The target is a response regulator from Parasphingorhabdus sp.

Target sequence: MARILIADDDALIGEVVSHILKERGHEVVVADDGAEALEMILLDRPDIIILDNLMPGLKGIEVFTRLQNRTTTATIPVIMLTAQTGRNHMVEAYDAGVTDYMTKPFEPACLADRISDIVDRKCRKLQSSEEPV

Starting nanobody, numbered sequentially along the chain: EVQLVESGGGVVQPGGSLRLSCAASGSIKSIDIMAWYRQAPGKQRELVALIVLGGVKGSADSVKGRFTISRVNAKDTVYLQMNSLRPEDTALYYCYMEEWIYGRSIEYWGQGTLVTVSS

All structures and outcomes below are computed: plausible predictions that no measurement has confirmed.

## Design 1: V56Y

The first swap replaces the binder's Val56, a CDR2 residue resting against Ala35 and Glu39 on a target helix. The modelled interface deteriorates sharply, and the starting design remains the incumbent. The variant has no reliable placement on the target, probably because a tyrosine ring needs more room than this close approach to the helix allows.

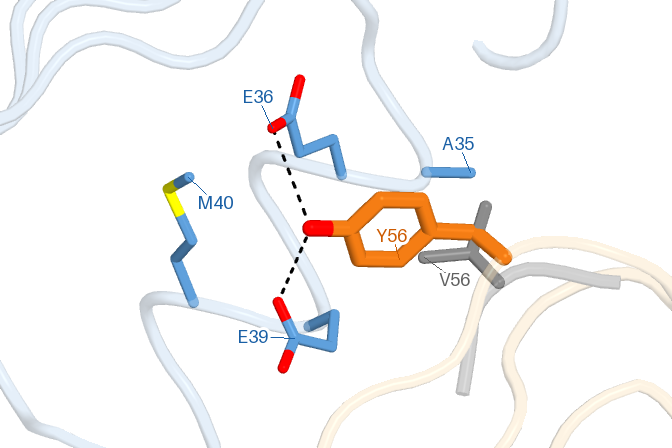
V56Y near target Ala35, Glu36, Glu39 and Met40, with the old side chain gray, the new one orange and target residues blue. In every panel, a dashed line is a polar contact in that particular model; the text counts only contacts that most of the models share.

## Design 2: D32R

Asp32, in the binder's CDR1, forms a salt bridge with target Arg66. Arginine here is predicted to destabilize the complex severely, and no convincing binding mode remains. The swap puts a longer, positive side chain opposite another arginine, so both crowding and repulsion may contribute.

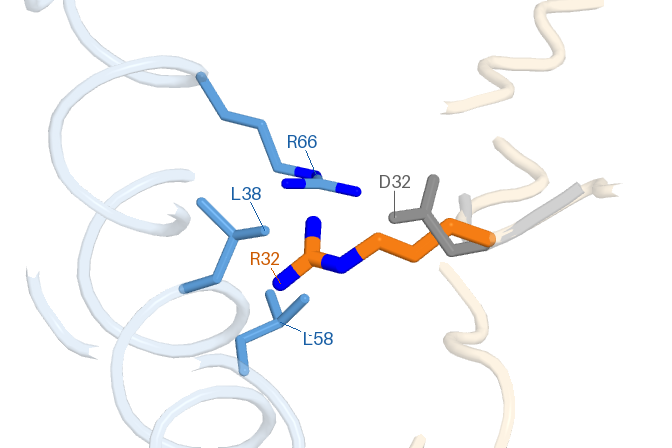
D32R overlaid on the earlier pose, with target Leu38, Leu58 and Arg66.

## Design 3: L50I and E98N

The binder's Leu50, in CDR2, lies against target Glu39, Leu42 and Leu43, while its Glu98, in CDR3, pairs with target Arg70. With both swapped, the modelled interface deteriorates greatly and the placement becomes uncertain. Isoleucine branches closer to the backbone and may fit the leucine patch poorly, and asparagine cannot make a salt bridge. Either could be responsible.

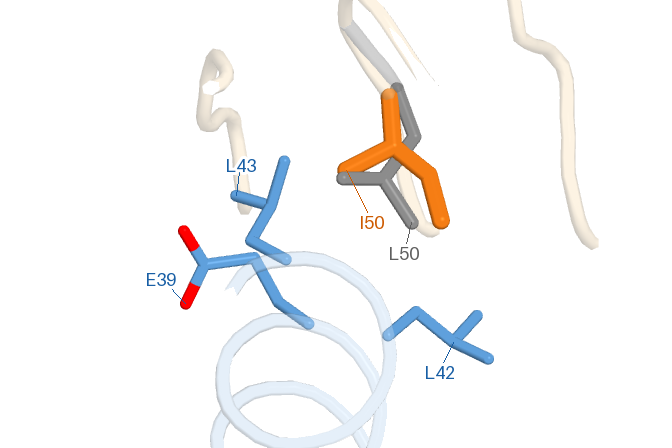
L50I overlaid on the earlier pose, with target Glu39, Leu42 and Leu43.

## Design 4: D32Y

The binder's Asp32, partner of target Arg66, now becomes tyrosine. The predicted result is a large destabilization, with no well-defined complex. Since a neutral ring fares badly too, repulsion cannot be the whole story at this position. Both replacements remove the negative charge and add considerable bulk.

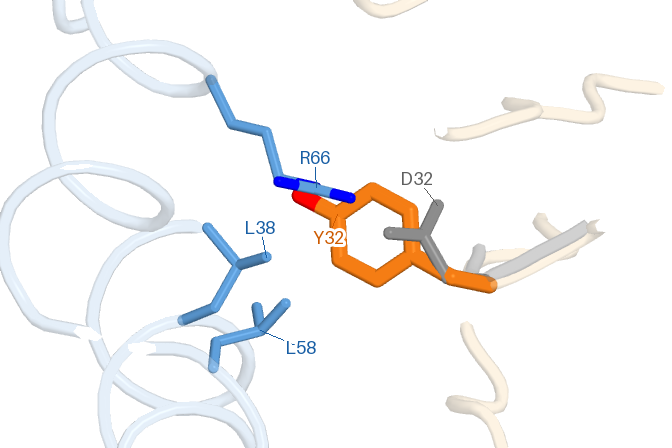
D32Y overlaid on the earlier pose, with target Leu38, Leu58 and Arg66.

## Design 5: G58K and E98Q

Gly58 in the binder's CDR2 just grazes target Glu39 and Leu43, and binder Glu98 holds the salt bridge to target Arg70. Together the swaps are predicted to destabilize the complex badly, leaving its geometry unresolved. Lysine may not fit where glycine passes the helix, while glutamine keeps the shape of glutamate but loses its charge. The two effects cannot be separated.

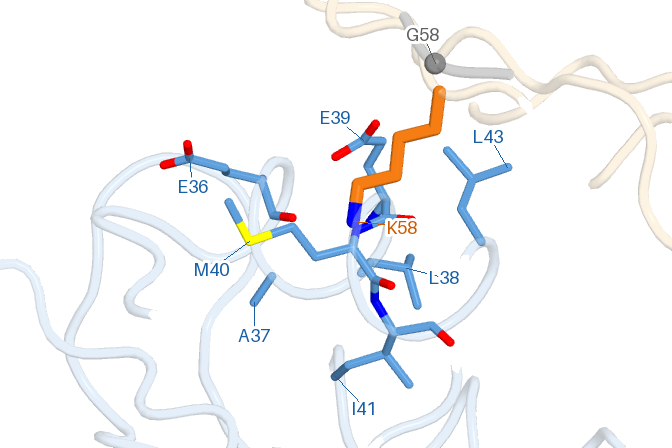
G58K overlaid on the earlier pose, with target residues including Glu39, Met40 and Leu43.

## Design 6: W100E and G103Y

Both swaps fall in the binder's CDR3, where Trp100 leans on target Thr65 and Arg66, and Gly103 has no lasting contact. The modelled interface deteriorates drastically, and no dependable arrangement emerges. Glutamate might complement an arginine, but it gives up the broad surface of the indole. That loss is a plausible cause, although the tyrosine could also disturb the loop.

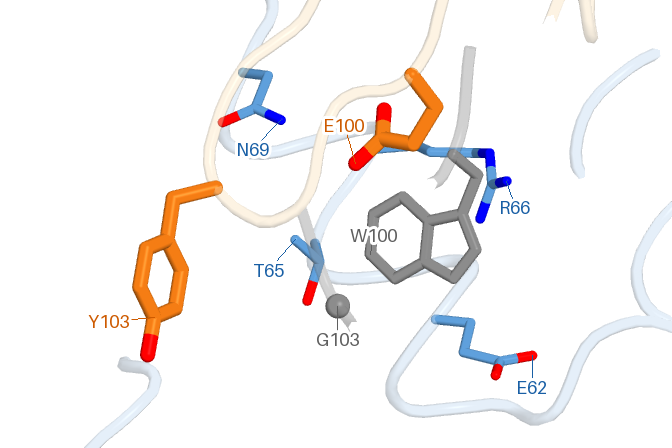
W100E and G103Y with target Glu62, Thr65, Arg66 and Asn69.

## Design 7: G55D and G103R

Neither binder glycine, Gly55 in CDR2 or Gly103 in CDR3, touches the target consistently. Swapping them improves the modelled interface greatly, and this design becomes the incumbent, carrying both changes forward. Asp55 still makes no regular contact, and Arg103 only brushes target Asn69, so direct contacts do not explain the gain. Replacing glycines may restrict the loops to useful conformations, but this design cannot tell us which swap matters.

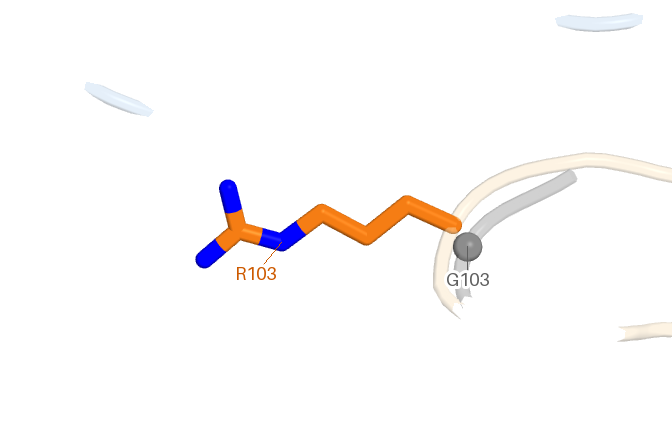
G103R with the old binder overlaid on the new pose, and no target residue near enough to draw.

## Design 8: I33R

The binder's Ile33, in CDR1, makes light contact with target Leu42 and Arg70. Arginine is predicted to destabilize the complex, and the incumbent stays. The nanobody adopts a different pose, in which Arg33 lies against target Tyr94 and hydrogen-bonds to the backbone of target Val98. A long cation probably sits poorly between a leucine and an arginine, and the contacts it finds elsewhere do not compensate.

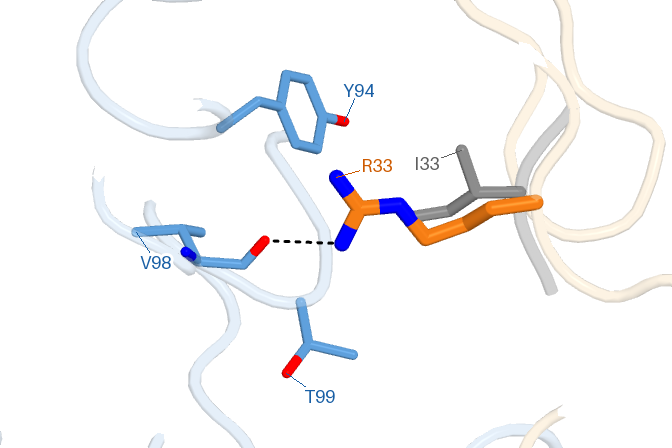
I33R with the old binder overlaid on the new pose, beside target Tyr94, Val98 and Thr99.

## Design 9: V52W

Val52 in the binder's CDR2 nestles among target Ala35, Leu38 and Glu39. With tryptophan there, the modelled interface deteriorates severely and the nanobody has no settled position. As at binder position 56, the likely problem is size: a valine fits against this helix, whereas a large ring would push the loop away.

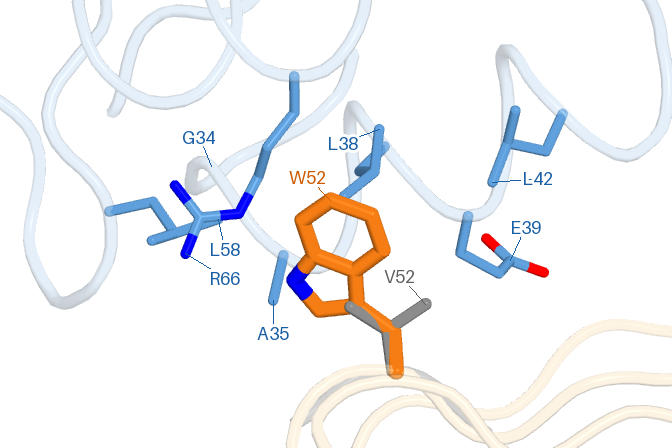
V52W overlaid on the earlier pose, with target residues including Ala35, Leu38, Glu39 and Leu42.

## Design 10: G58P

This swap alone replaces the binder's Gly58, which skims target Glu39 and Leu43. It is predicted to destabilize the complex strongly, and no trustworthy pose results. Proline adds a ring, restricts the backbone and removes an amide hydrogen. Together with the earlier lysine design, this suggests a position that needs glycine's small size or conformational freedom.

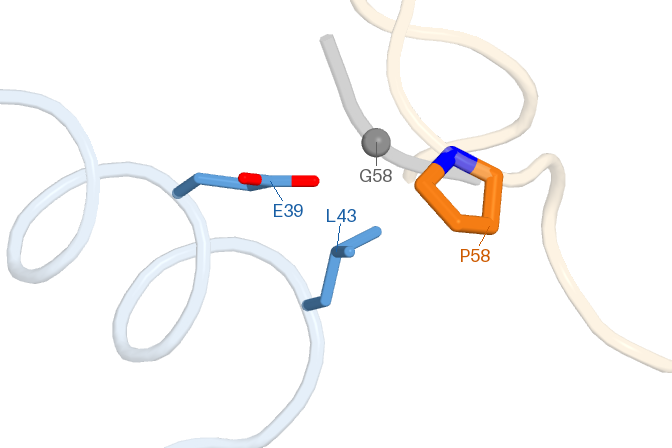
G58P beside target Glu39 and Leu43.

## Design 11: W100H and S105L

In the incumbent's CDR3, Trp100 covers target Thr65, Arg66 and Asn69, and Ser105 lightly touches that same asparagine. The modelled interface is essentially unchanged by the two swaps, so neither is kept. His100 loses target Thr65 but retains Arg66 and Asn69, hydrogen-bonding to the latter, which Leu105 also presses against. A smaller aromatic ring seems workable, at least with this neighbour making up some surface.

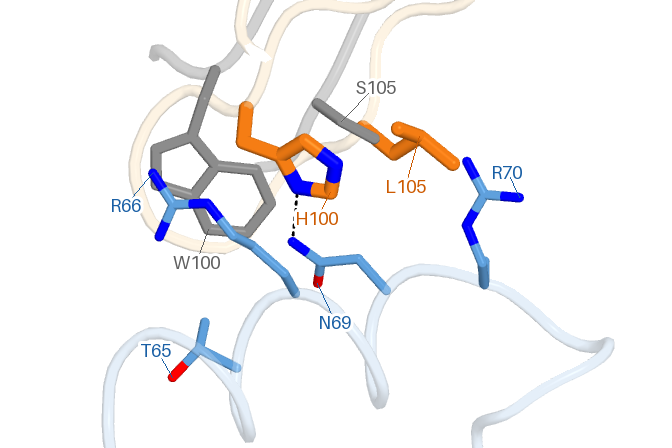
W100H and S105L with target Thr65, Arg66, Asn69 and Arg70.

## Design 12: W100L and R103G

Binder Trp100, spanning target Thr65, Arg66 and Asn69, becomes leucine, while binder Arg103, at the edge of target Asn69, returns to glycine. The modelled interface deteriorates. Leu100 reaches only target Arg66, and Gly103 makes marginal contact with target Thr65. Binder Asp32 gains packing against the arginine, but this is not enough. Reduced coverage of the helix could explain the result, with either swap contributing.

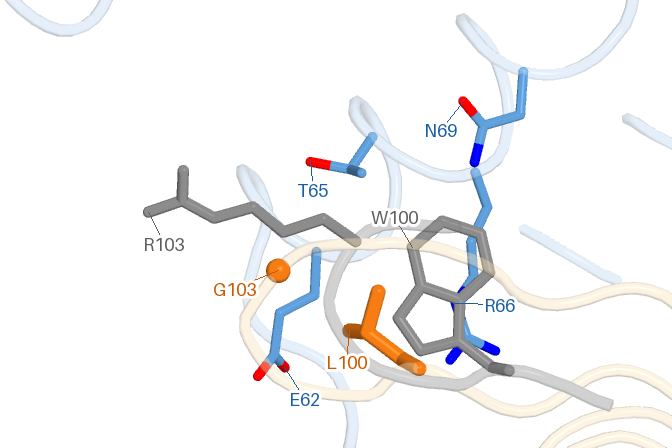
W100L and R103G with target Glu62, Thr65, Arg66 and Asn69.

## Design 13: K57Y and G58R

These neighbours in the binder's CDR2 make only glancing contacts, Lys57 with target Glu39, and Gly58 with target Glu39 and Leu43. A large destabilization is predicted, and the complex has no credible arrangement. Every design that replaces binder Gly58 has behaved this way, which makes the arginine the likelier cause, though the tyrosine is not tested separately.

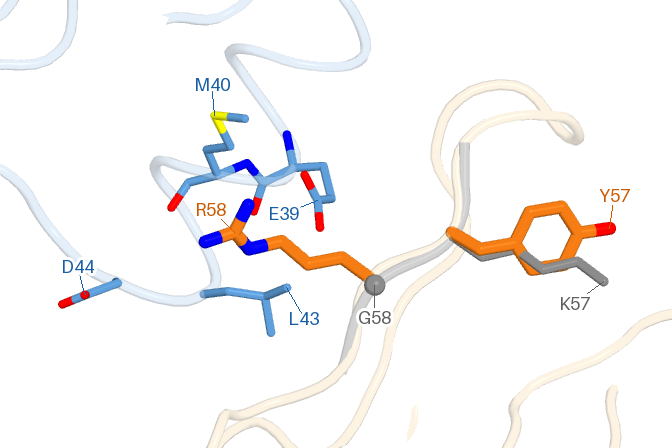
K57Y and G58R overlaid on the earlier pose, with target Glu39, Met40, Leu43 and Asp44.

## Design 14: I33P and S59Y

The binder's Ile33 sits at the fringe of target Leu42 and Arg70, and its Ser59, in CDR2, just reaches target Leu43. The pair of swaps makes the modelled interface deteriorate steeply, with no consistent docking. Such light contacts explain little. Proline may distort the end of CDR1, or tyrosine may crowd the target helix.

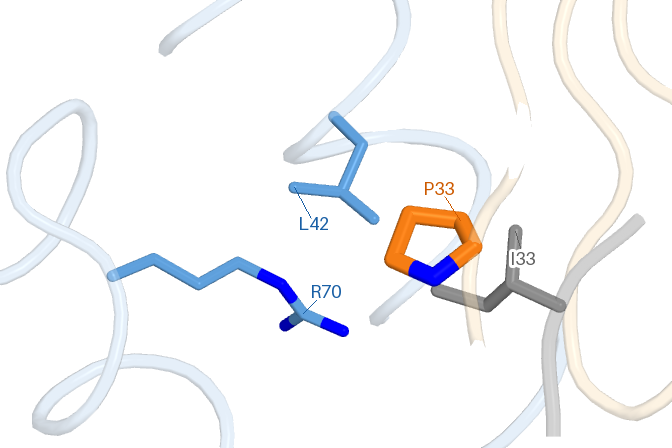
I33P beside target Leu42 and Arg70.

## Design 15: D32F and L50Q

Here the binder exchanges Asp32, which pairs with target Arg66, and Leu50, which rests on target Glu39, Leu42 and Leu43. The combination is predicted to destabilize the complex heavily, leaving the pose undetermined. Phenylalanine resembles the tyrosine already tried at position 32, and glutamine brings a polar amide to a greasy patch. Either might be sufficient.

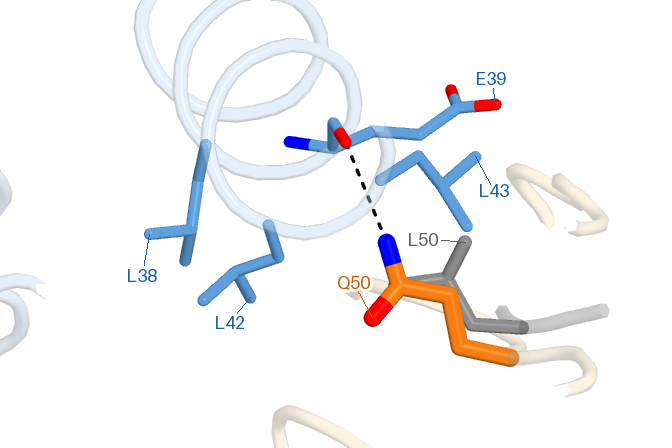
L50Q with target Leu38, Glu39, Leu42 and Leu43.

## Design 16: K57I

The binder's Lys57 has only a faint contact with target Glu39. Isoleucine is predicted to stabilize the complex, and joins Asp55 and Arg103 in the new incumbent.

Ile57 touches that glutamate just as lightly, and the changes appear elsewhere. Binder Trp100 leaves target Asn69 and gains Leu38 and Leu58, while the backbone of binder Tyr102 hydrogen-bonds to target Arg66. Binder Val52 loses target Leu38, and binder Asp32 loses its salt bridge, which is therefore dispensable in this setting. A beta-branched residue may steady the CDR2 strand, but the contacts do not show how that would rearrange CDR3.

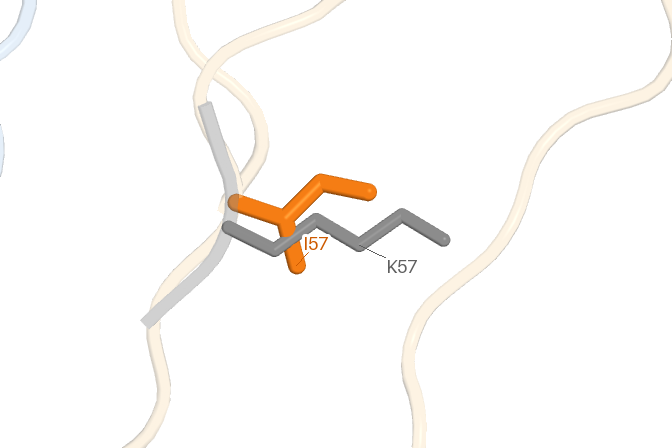
K57I, with no target residue close enough to be drawn.

## Design 17: R103G

In the incumbent, binder Arg103 lies against target Thr65 and makes a backbone hydrogen bond to target Asn69. Restoring glycine causes a large deterioration of the modelled interface.

Gly103 only grazes target Asn69. Binder Trp100 trades target Leu38 and Leu58 for Thr65, and binder Tyr102 loses its hydrogen bond. The Asp32 salt bridge returns and binder Leu53 picks up target Ala35, without making up the loss. This single swap shows that Arg103 matters here, probably by supporting the arrangement of CDR3 as well as through its own contacts.

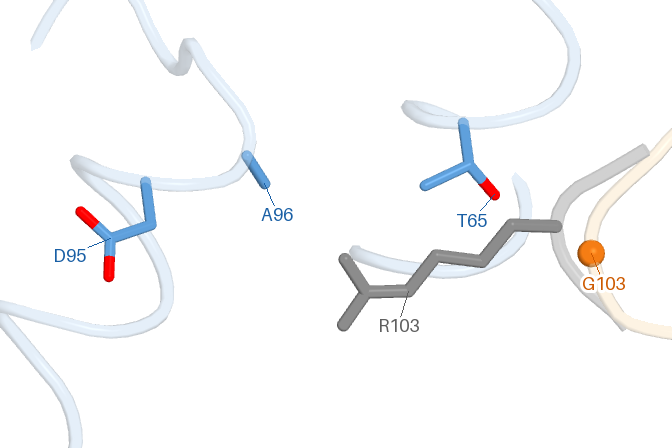
R103G with target Thr65, Asp95 and Ala96.

## Design 18: L50Q

Binder Leu50, still seated on target Glu39, Leu42 and Leu43, becomes glutamine without an accompanying swap. This is predicted to destabilize the complex profoundly, and no secure pose is found. Glutamine is similar in size, so polarity is the likely problem: an amide buried against two leucines gives up water without finding good hydrogen-bond partners.

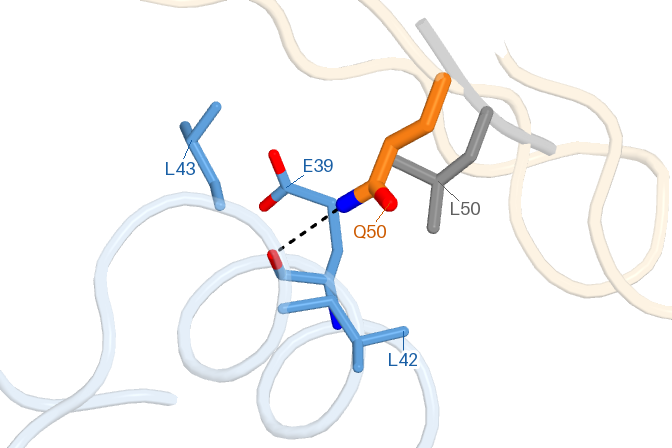
L50Q beside target Glu39, Leu42 and Leu43.

## What the target wants

The best design overall is design 16, carrying G55D, K57I and G103R. Its modelled interface is confidently placed and greatly improved over the start.

Final sequence: EVQLVESGGGVVQPGGSLRLSCAASGSIKSIDIMAWYRQAPGKQRELVALIVLGDVIGSADSVKGRFTISRVNAKDTVYLQMNSLRPEDTALYYCYMEEWIYRRSIEYWGQGTLVTVSS

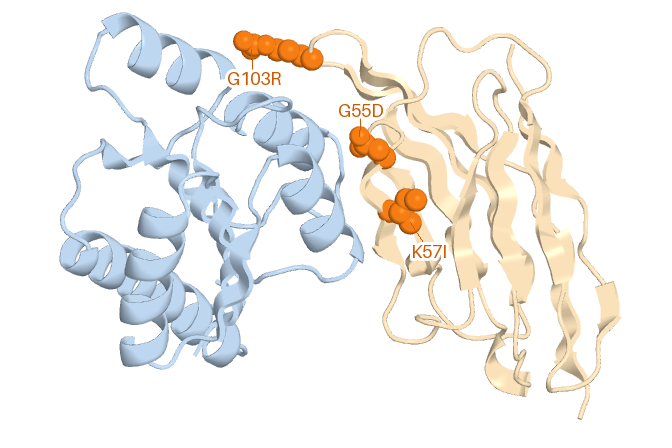
The final complex, with the target pale blue, the binder pale orange and side chains that differ from the start as orange spheres.

Along the target helix from Ala35 to Leu43, the predictions favor compact hydrophobic side chains. The binder's framework Leu47 and CDR2 Leu50 cover target Leu42 and Leu43, its Val52 and Val56 meet target Ala35 and Glu39, and its Leu53 reaches target Leu58 in a nearby loop. Glycine is favored at binder position 58, and isoleucine over lysine at 57.

Around target Thr65 to Arg70, the predictions favor a well-supported CDR3. Binder Trp100 spans target Leu38, Leu58 and Arg66, and an aromatic ring seems the best choice there. Binder Arg103 contacts target Thr65 and Asn69, the backbones of binder Tyr102 and Arg104 hydrogen-bond to target Arg66, and binder Ser105 bonds to both Arg66 and Asn69. Binder Glu98 pairs with target Arg70 and appears worth keeping acidic, although, like Trp100 and Asp55, it is never changed alone.

On the binder, the predictions argue against large rings at 52 and 56, a polar residue at 50, bulky replacements for Asp32, arginine at 33, and replacing Gly58. They also disfavor glycine at 103, where arginine appears to help hold CDR3 against the target.